The target is a kinase from Acinetobacter.

Target sequence: MNFHINPDHYLQTAQGRIFSEASNRLAWQKCYADLQHYLSSSSAIRCIYLLVGAQGSGKTSWVKHKMQVQTDCIFFDAILVKKSERMPILQYAQQFDIPCVAVCLMTPLQQCLERNRQRPTDEIVNTAALRNVYHAYEQPTLDEGFTDILFITPELNVQ

Starting nanobody, numbered sequentially along the chain: EVQLVESGGGLVQAGGSLRLFCAASGFTSRIALTAWLRQAPGKRREWVAYITILGYTDYADSVRDRFTISRDNAKNTVSLQMNSLKPEDTAIYFCAAQSAGGVFSLTNPDSYDHWGQGTQVTVSS

Folding the sequences together gives this model.
């Protein structure tokens, strides 16, 4: 059985998606609680995939496709562009002796911006915020504790 | 369609330096990542360093701070500067590349879709 952890799962309301500091903090707390619950309650978990990339990079689409061809994995699908943001997840995984794999979305900034504009209106991220996330990117490295790094390279659209 | 040719291997004394070159030709505009791997006698091929089309680099722990990977886009060349060489660095060094539009695993040699023939590096004590 696969598990998809995403803060956006906790941000939806009848009026659309919420973008407040308090609701974001709570959503992240729930994501960590979900992670800890899945790791402690299931001995079948084989791997944790950490998705690394800005909004519009294709993280959720990759997760949905991968979940159809793989089982018994946790997919942590969030904004994890900094090493400090990834470290708590890696520490939980080490406690349960579960391998972690970084999934690096190599999507160019312009493609991220275009995909963001095509989102539902209540899901569009502020362009300046997206640029800030993209430029804050710190390449995942094996010395963080990952057992492997997967690179997801987009088609190069030169025409 | 992509061809990779390594050069710069040879014999060097421990503590010395070598610079390897990987020249790419053919359909090179689609290369997303270039890596160096090495194979010592009787050992499995292991990853050494990579550089992405976005310029990010990383190194295996055994060579960190001694080796530097760099890219010259004008010459379609990736180089590996190897300093403070040790006898344990003796191996055949391979250049490998992954084309854009795919998924590849850093630690799985079978993930790379283009390979050079290799160049021998021998470090004497």
């Amino acid at each position: 059985m696969n598990f998809h952890i995403n803060p956006d799962h906790y941000l939806q309301t009848a009026q659309g998606r919420i973008f407040s500091e308090a609701s974001n903090r709570l959503a992240w707390q729930k994501c960590y609680a979900d992670l800890q619950h899945y790791l402690s309650s299931s001995s079948a978990i084989r791997c944790i995939y950490l998705l690394v990339g800005a909004q519009g990079s294709g993280k959720t689409s990759w997760v949905k496709h991968k979940m159809q061809v793989q089982t018994d994995c946790i997919f942590f699908d969030a904004i994890l562009v900094k090493k400090s943001e990834r470290m708590p997840i890696l520490q939980y995984a080490q406690q349960f002796d579960i391998p972690c794999v970084a999934v690096c979305l190599m999507t160019p900034l312009q493609q991220c911006l275009e995909r963001n504009r095509q989102r539902p209106t209540d899901e569009i991220v502020n362009t300046a915020a997206l640029r800030n996330v993209y430029h804050a990117y710190e390449q995942p490295t094996l010395d963080e504790g990952f057992t492997d790094i997967l690179f997801i390279t987009p088609e190069l659209n030169v025409q | 369609e992509v061809q990779l040719v390594e050069s710069g291997g040879g014999l060097v004394q421990a503590g010395g330096s070598l610079r390897l070159f990987c020249a790419a030709s053919g359909f090179t505009s689609r290369i997303a990542l270039t890596a160096w791997l090495r194979q010592a006698p009787g050992k499995r091929r292991e990853w050494v360093a990579y550089i992405t089309i976005l310029g990010y680099t990383d190194y295996a722990d055994s060579v960190r701070d001694r080796f530097t990977i760099s890219r010259d886009n004008a010459k379609n060349t990736v180089s590996l500067q190897m300093n403070s060489l040790k006898p344990e660095d003796t191996a055949i060094y391979f250049c490998a590349a992954q084309s854009a539009g795919g998924v590849f695993s850093l630690t799985n040699p079978d993930s790379y879709d283009h390979w050079g023939q290799g160049t021998q590096v021998t470090v004497s004590s």

Every structure and outcome here comes from prediction rather than measurement.

The first mutant combines S29K, A32R, Y50K and V103N. The binder's Ser29 grazes target Leu156, Ala32 rests on target Thr153, Tyr50 hydrogen-bonds to target Gln139 while touching Phe151, and Val103 lies against target Ile152. The set is predicted to be neutral, so the starting design remains the incumbent. Lys29 and Arg32 find no steady partner, Lys50 keeps the hydrogen bond, and Asn103 adds one to the target's Thr153 backbone. The pose shifts, and gains apparently offset losses.

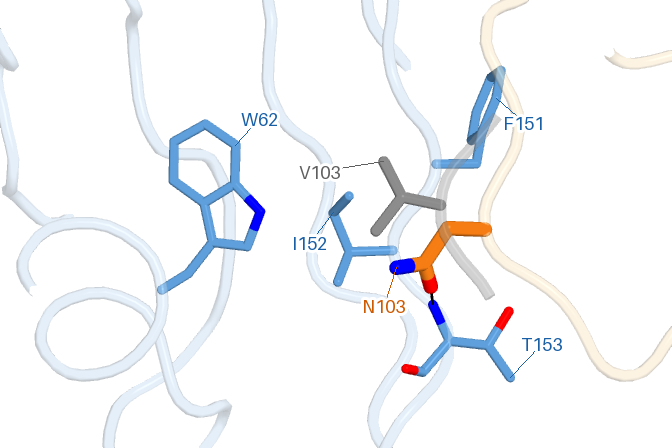
V103N beside target Ile152 and Thr153, with the old side chain gray, the new one orange and target residues blue. Each close-up shows one of several predicted models, with close polar atoms joined by dashes; the text counts only contacts that most of the models share.

Next come L54I, A100P, G102E and T107S. The original residues meet target Met106, Leu156, Thr153 and Asp148, respectively, the latter two through hydrogen bonds. Predicted binding is much weaker. No reliable pose emerges, so I can only suspect that proline or glutamate disturbs the backbone pairing between CDR3 and the target's strand.

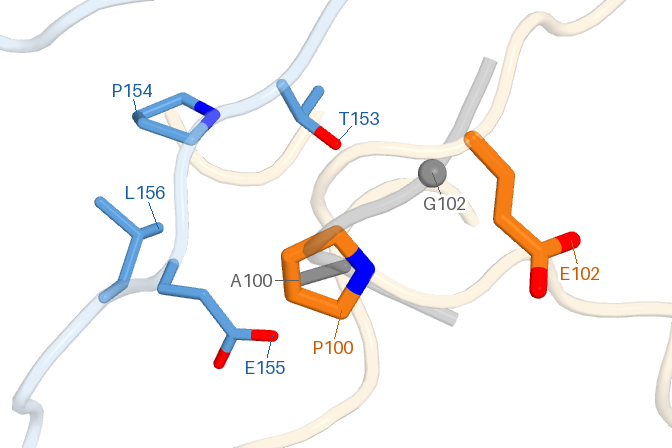
A100P and G102E with target Thr153 through Leu156.

Y50I, G101Q, G102Q and L106W replace the tyrosine at target Gln139, both glycines bonded to target Thr153, and a leucine nestled among target Leu142, Ile149 and Phe151. The predicted effect is strongly negative. The binder cannot be placed with confidence; tryptophan may overfill the leucine's site, though no change is isolated.

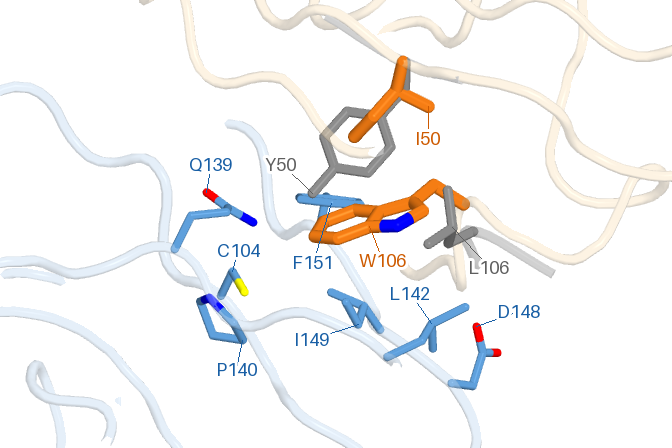
L106W and Y50I laid onto the earlier pose, near target Gln139, Leu142, Ile149 and Phe151.

Another mutant carries Y56K, S105V, L106V and T107I. Binder Tyr56 leans on target Tyr137 and Gln139, while Ser105, Leu106 and Thr107 all hydrogen-bond to target Asp148. This is predicted to be highly deleterious, and the pose is uncertain. Removing both hydroxyls near the carboxylate while shortening the leucine plausibly undermines this end of CDR3.

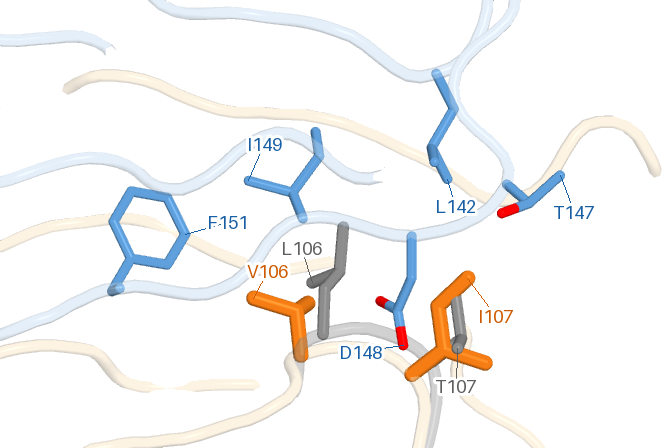
L106V and T107I near target Leu142, Asp148 and Ile149.

R30K, Y50D, G102A and L106D alter the binder's salt bridge to target Glu155, a glycine paired with target Thr153, and two side chains touching target Phe151. Predicted binding is far weaker, with no trustworthy pose to inspect. The aspartates are likely culprits, since burying charge against a hydrophobic surface is costly.

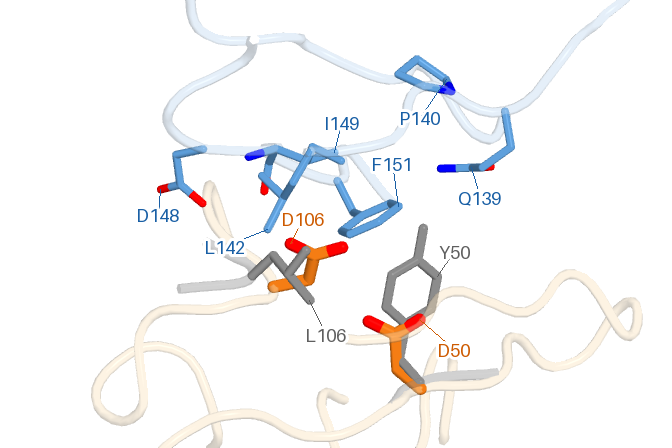
L106D and Y50D laid onto the earlier pose, near target Gln139, Asp148 and Phe151.

Y56R alone replaces the CDR2 tyrosine lying against target Tyr137 and Gln139. The predicted effect is positive, and this mutant becomes the incumbent. Arg56 keeps only the Tyr137 contact, and binder Leu106 loses touch with target Phe151. A cation may suit the face of the target's aromatic ring, but the contacts themselves do not explain the gain.

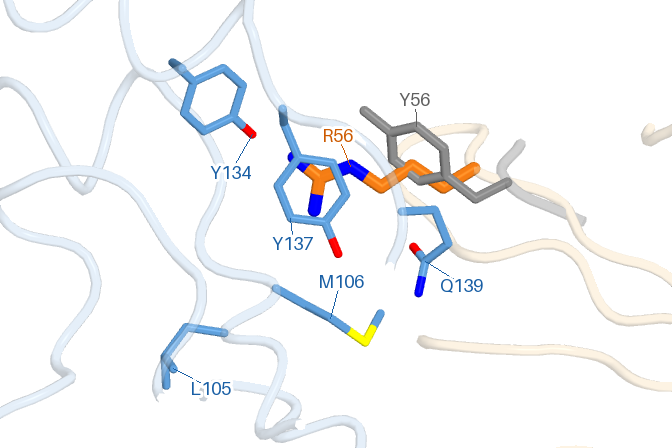
Y56R beside target Tyr134, Tyr137 and Gln139.

On that background come T52N, R56Y, G101D and T107S, at positions touching target Met106, Tyr137, Thr153 and Asp148, respectively. The combination is predicted to be severely deleterious and yields no dependable pose. Giving up Arg56 presumably contributes, while the other changes cannot be separated.

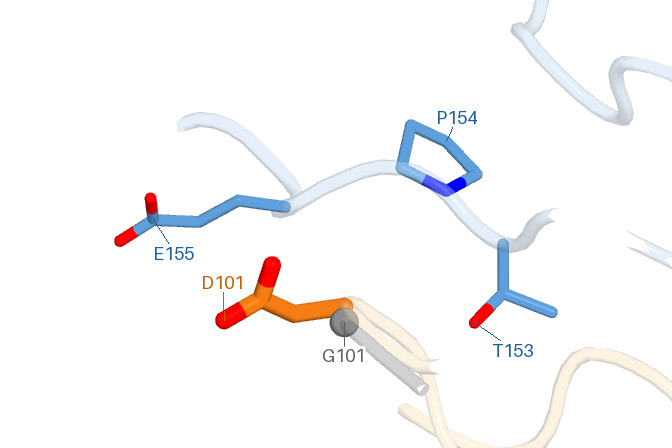
G101D with target Thr153, Pro154 and Glu155.

L33I, Y50E, F104L and S105I change three binder residues gathered around target Phe151 and the serine bonded to target Asp148. The predicted effect is sharply negative. All three replacements still reach Phe151, but Ile105 trades the hydrogen bond for contact with target Leu150, and binder Leu54 leaves target Met106 and Pro108. The lost bond and the removal of two aromatic rings could both matter.

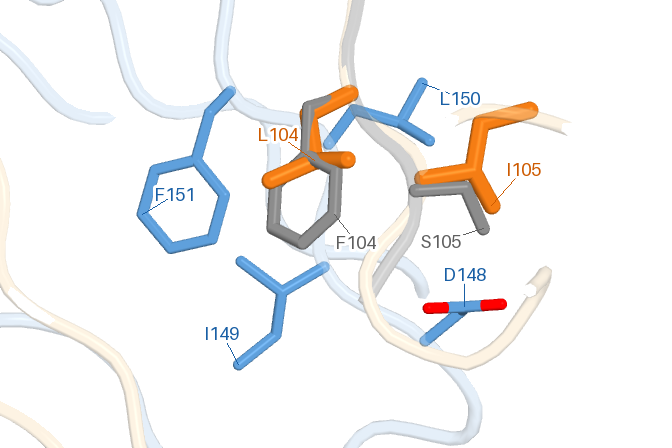
F104L and S105I along target Asp148 through Phe151.

T107V removes the hydroxyl from a threonine that touches target Leu142 and bonds to Asp148 through both side chain and backbone. Predicted binding is essentially unchanged, and the incumbent stays. Val107 preserves the packing and the backbone bond, suggesting that the hydroxyl is dispensable. Binder Asp61 also comes close to the like-charged target Asp143.

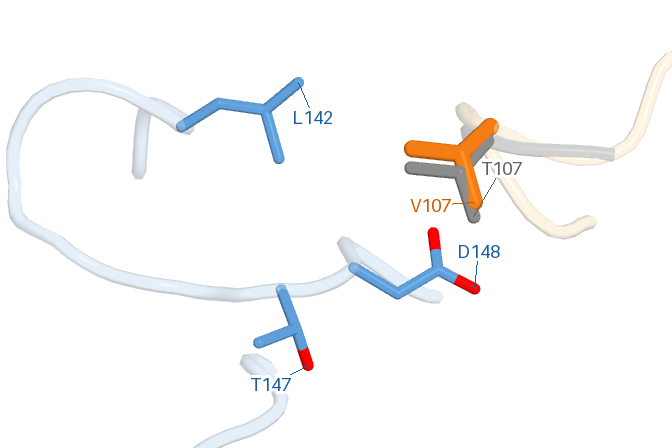
T107V beside target Leu142, Thr147 and Asp148.

T107V then appears with R30E, I53F and Q98N. In the incumbent, Thr107 bonds to target Asp148, Arg30 pairs with target Glu155, Ile53 only brushes target Met106 and Leu156, and Gln98 has no lasting contact. Predicted binding is much stronger, and all four changes are carried forward. Phe53 spreads across target Met106, Pro108, Pro154 and Leu156, and framework Trp47 reaches target Leu142. Glu30 gives up the salt bridge, Asn98 stays out of contact, and Val107 retains its backbone bond. The ring filling a hydrophobic patch is the most appealing explanation, although I53F is never tested alone.

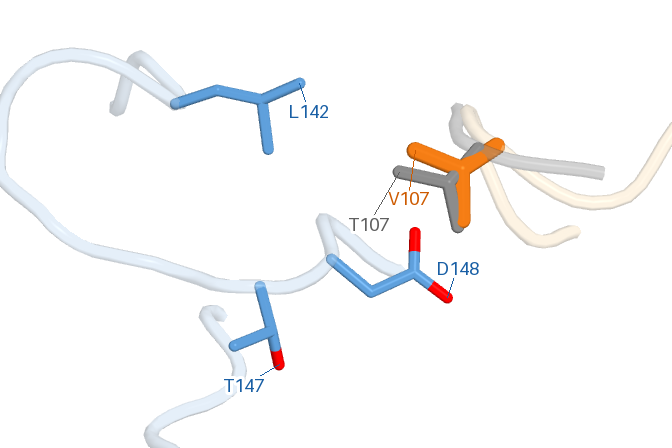
T107V in this combination, with target Leu142, Thr147 and Asp148.

F53L, R56L, S99M and A100V replace that ring, the arginine on target Tyr137, a serine bonded to target Thr153 and the alanine on target Leu156. Together they are predicted to be strongly deleterious. Leu53 no longer holds the patch, Leu56 still meets target Tyr137, Met99 loses the bond, and Val100 moves to target Pro154. This supports the idea that position 53 needs more reach than leucine or isoleucine offers.

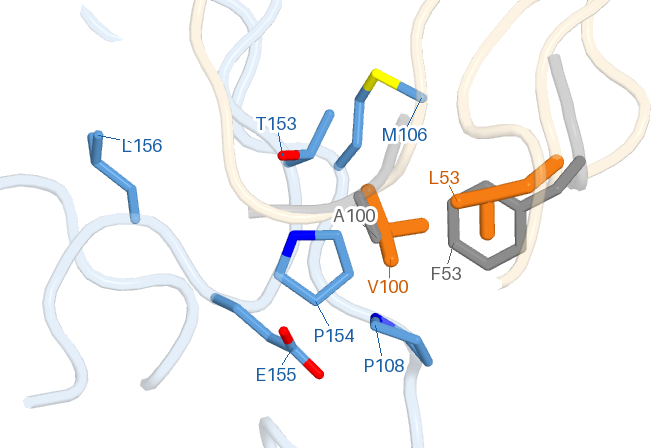
F53L and A100V near target Met106, Pro108, Pro154 and Leu156.

G102S adds a side chain to a glycine whose backbone pairs with target Thr153. The predicted effect is neutral, and the change is not kept. Ser102 makes the same bonds, so there seems to be room for a small side chain.

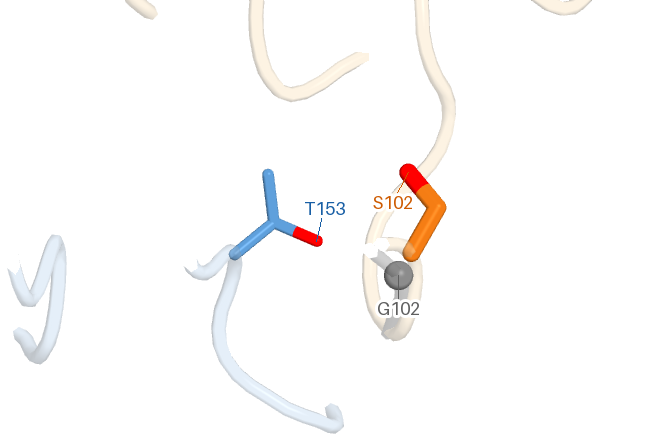
G102S beside target Thr153.

A100I enlarges the alanine resting on target Leu156. Predicted binding stays about level, leaving the incumbent in place. Ile100 additionally touches target Pro154, but binder Ser99 loses its bond to target Thr153, perhaps an even exchange.

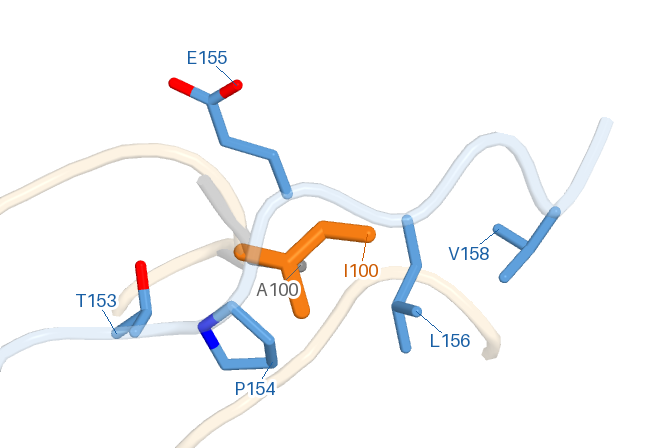
A100I near target Thr153, Pro154 and Leu156.

D58G, S99T, G101P and G102S come together. Binder Asp58 touches target Thr141, and the other three hydrogen-bond to target Thr153, with Gly101 also bonding to target Pro154. The set is predicted to be beneficial and becomes the incumbent. Gly58 and Thr99 make no stable contact, Pro101 lies against target Pro154 and Glu155, and Ser102 keeps the backbone pairing. Several contacts disappear, including that of Phe53 with target Pro154. Proline may compensate by stiffening the loop, but its share is not isolated.

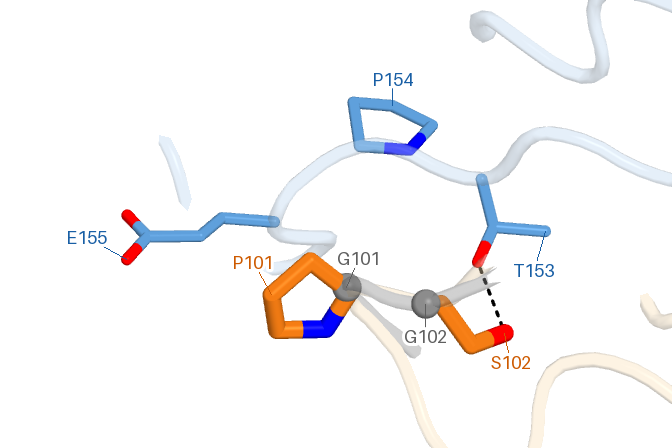
G101P and G102S with target Thr153, Pro154 and Glu155.

The next mutant joins T52N to the reversions R56Y, P101G and S102G. The outgoing residues contact target Met106, Tyr137, Pro154 and Thr153, respectively. Predicted binding is far weaker. Yet Asn52 still touches target Met106, Tyr56 regains target Gln139, and the glycines recover their hydrogen bonds. The contacts do not account for the drop; losing the arginine, loosening the loop or putting an amide against methionine might.

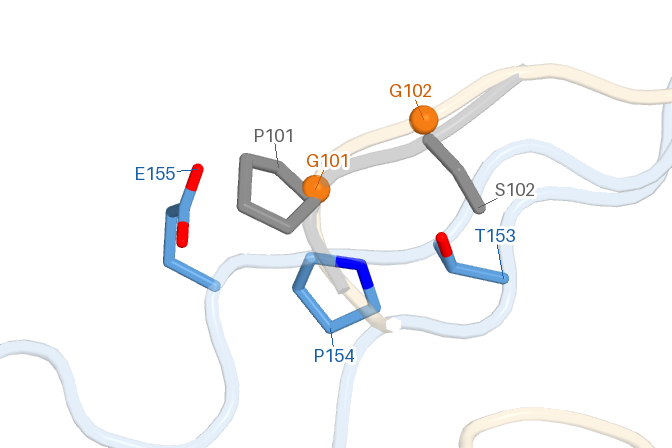
P101G and S102G with target Thr153, Pro154 and Glu155.

With I31L, A100L, P101W and S105H, the changes fall on an isoleucine skimming target Leu156, the alanine on target Thr153 and Leu156, the proline on target Pro154 and Glu155, and the serine bonded to target Asp148. The predicted effect is heavily negative. Leu31 is out of contact, Leu100 and Trp101 both meet target Glu155, and His105 keeps the serine's bond. However, binder Ser102 loses its pairing with target Thr153, and Phe53 leaves target Leu156, suggesting that the added bulk displaces the loop.

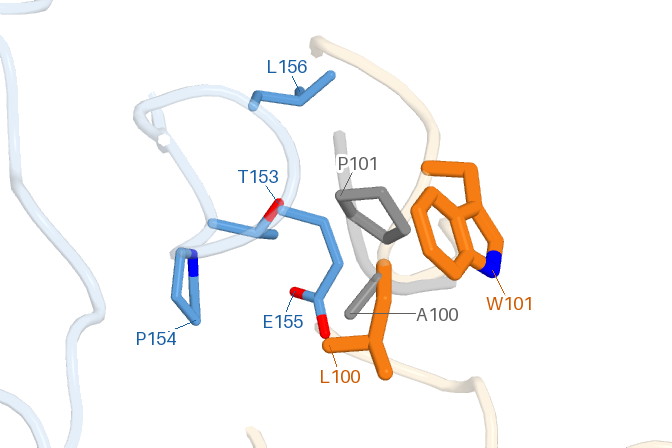
A100L and P101W with target Thr153 through Leu156.

The best design overall carries R30E, I53F, Y56R, D58G, Q98N, S99T, G101P, G102S and T107V. Its predicted binding is much stronger than the starting nanobody's, and its interface is modelled with confidence.

Final sequence: EVQLVESGGGLVQAGGSLRLFCAASGFTSEIALTAWLRQAPGKRREWVAYITFLGRTGYADSVRDRFTISRDNAKNTVSLQMNSLKPEDTAIYFCAANTAPSVFSLVNPDSYDHWGQGTQVTVSS

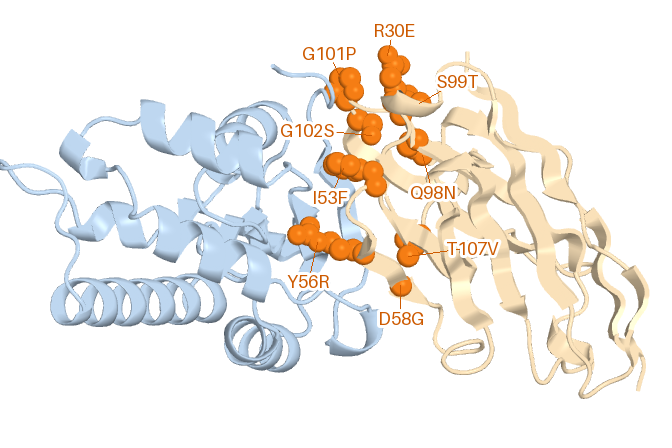
The final complex, with the target pale blue, the binder pale orange and side chains that differ from the start as orange spheres.

The predictions favor a binder whose CDR3 runs along the target strand from Asp148 to Thr153, pairing through the backbones of binder residues 102, 104 and 106. The favored loop has proline at 101, a small residue at 102, phenylalanine at 104 against target Phe151, a small hydrogen-bonding side chain at 105 for target Asp148, and leucine at 106 against target Ile149. Position 100 accepts alanine or isoleucine, and 107 threonine or valine.

In CDR2, they favor an aromatic ring at 53 over target Met106, Pro108 and Leu156, and arginine at 56 against target Tyr137, the only gain traced to a single change. Binder Tyr50 is retained between target Gln139 and Phe151, whereas the salt bridge to target Glu155 appears expendable. The things to avoid, all inferred from combined changes, are acidic side chains beside target Phe151, replacement of binder Leu106, a smaller residue at 53, and bulky side chains at 101 and 102.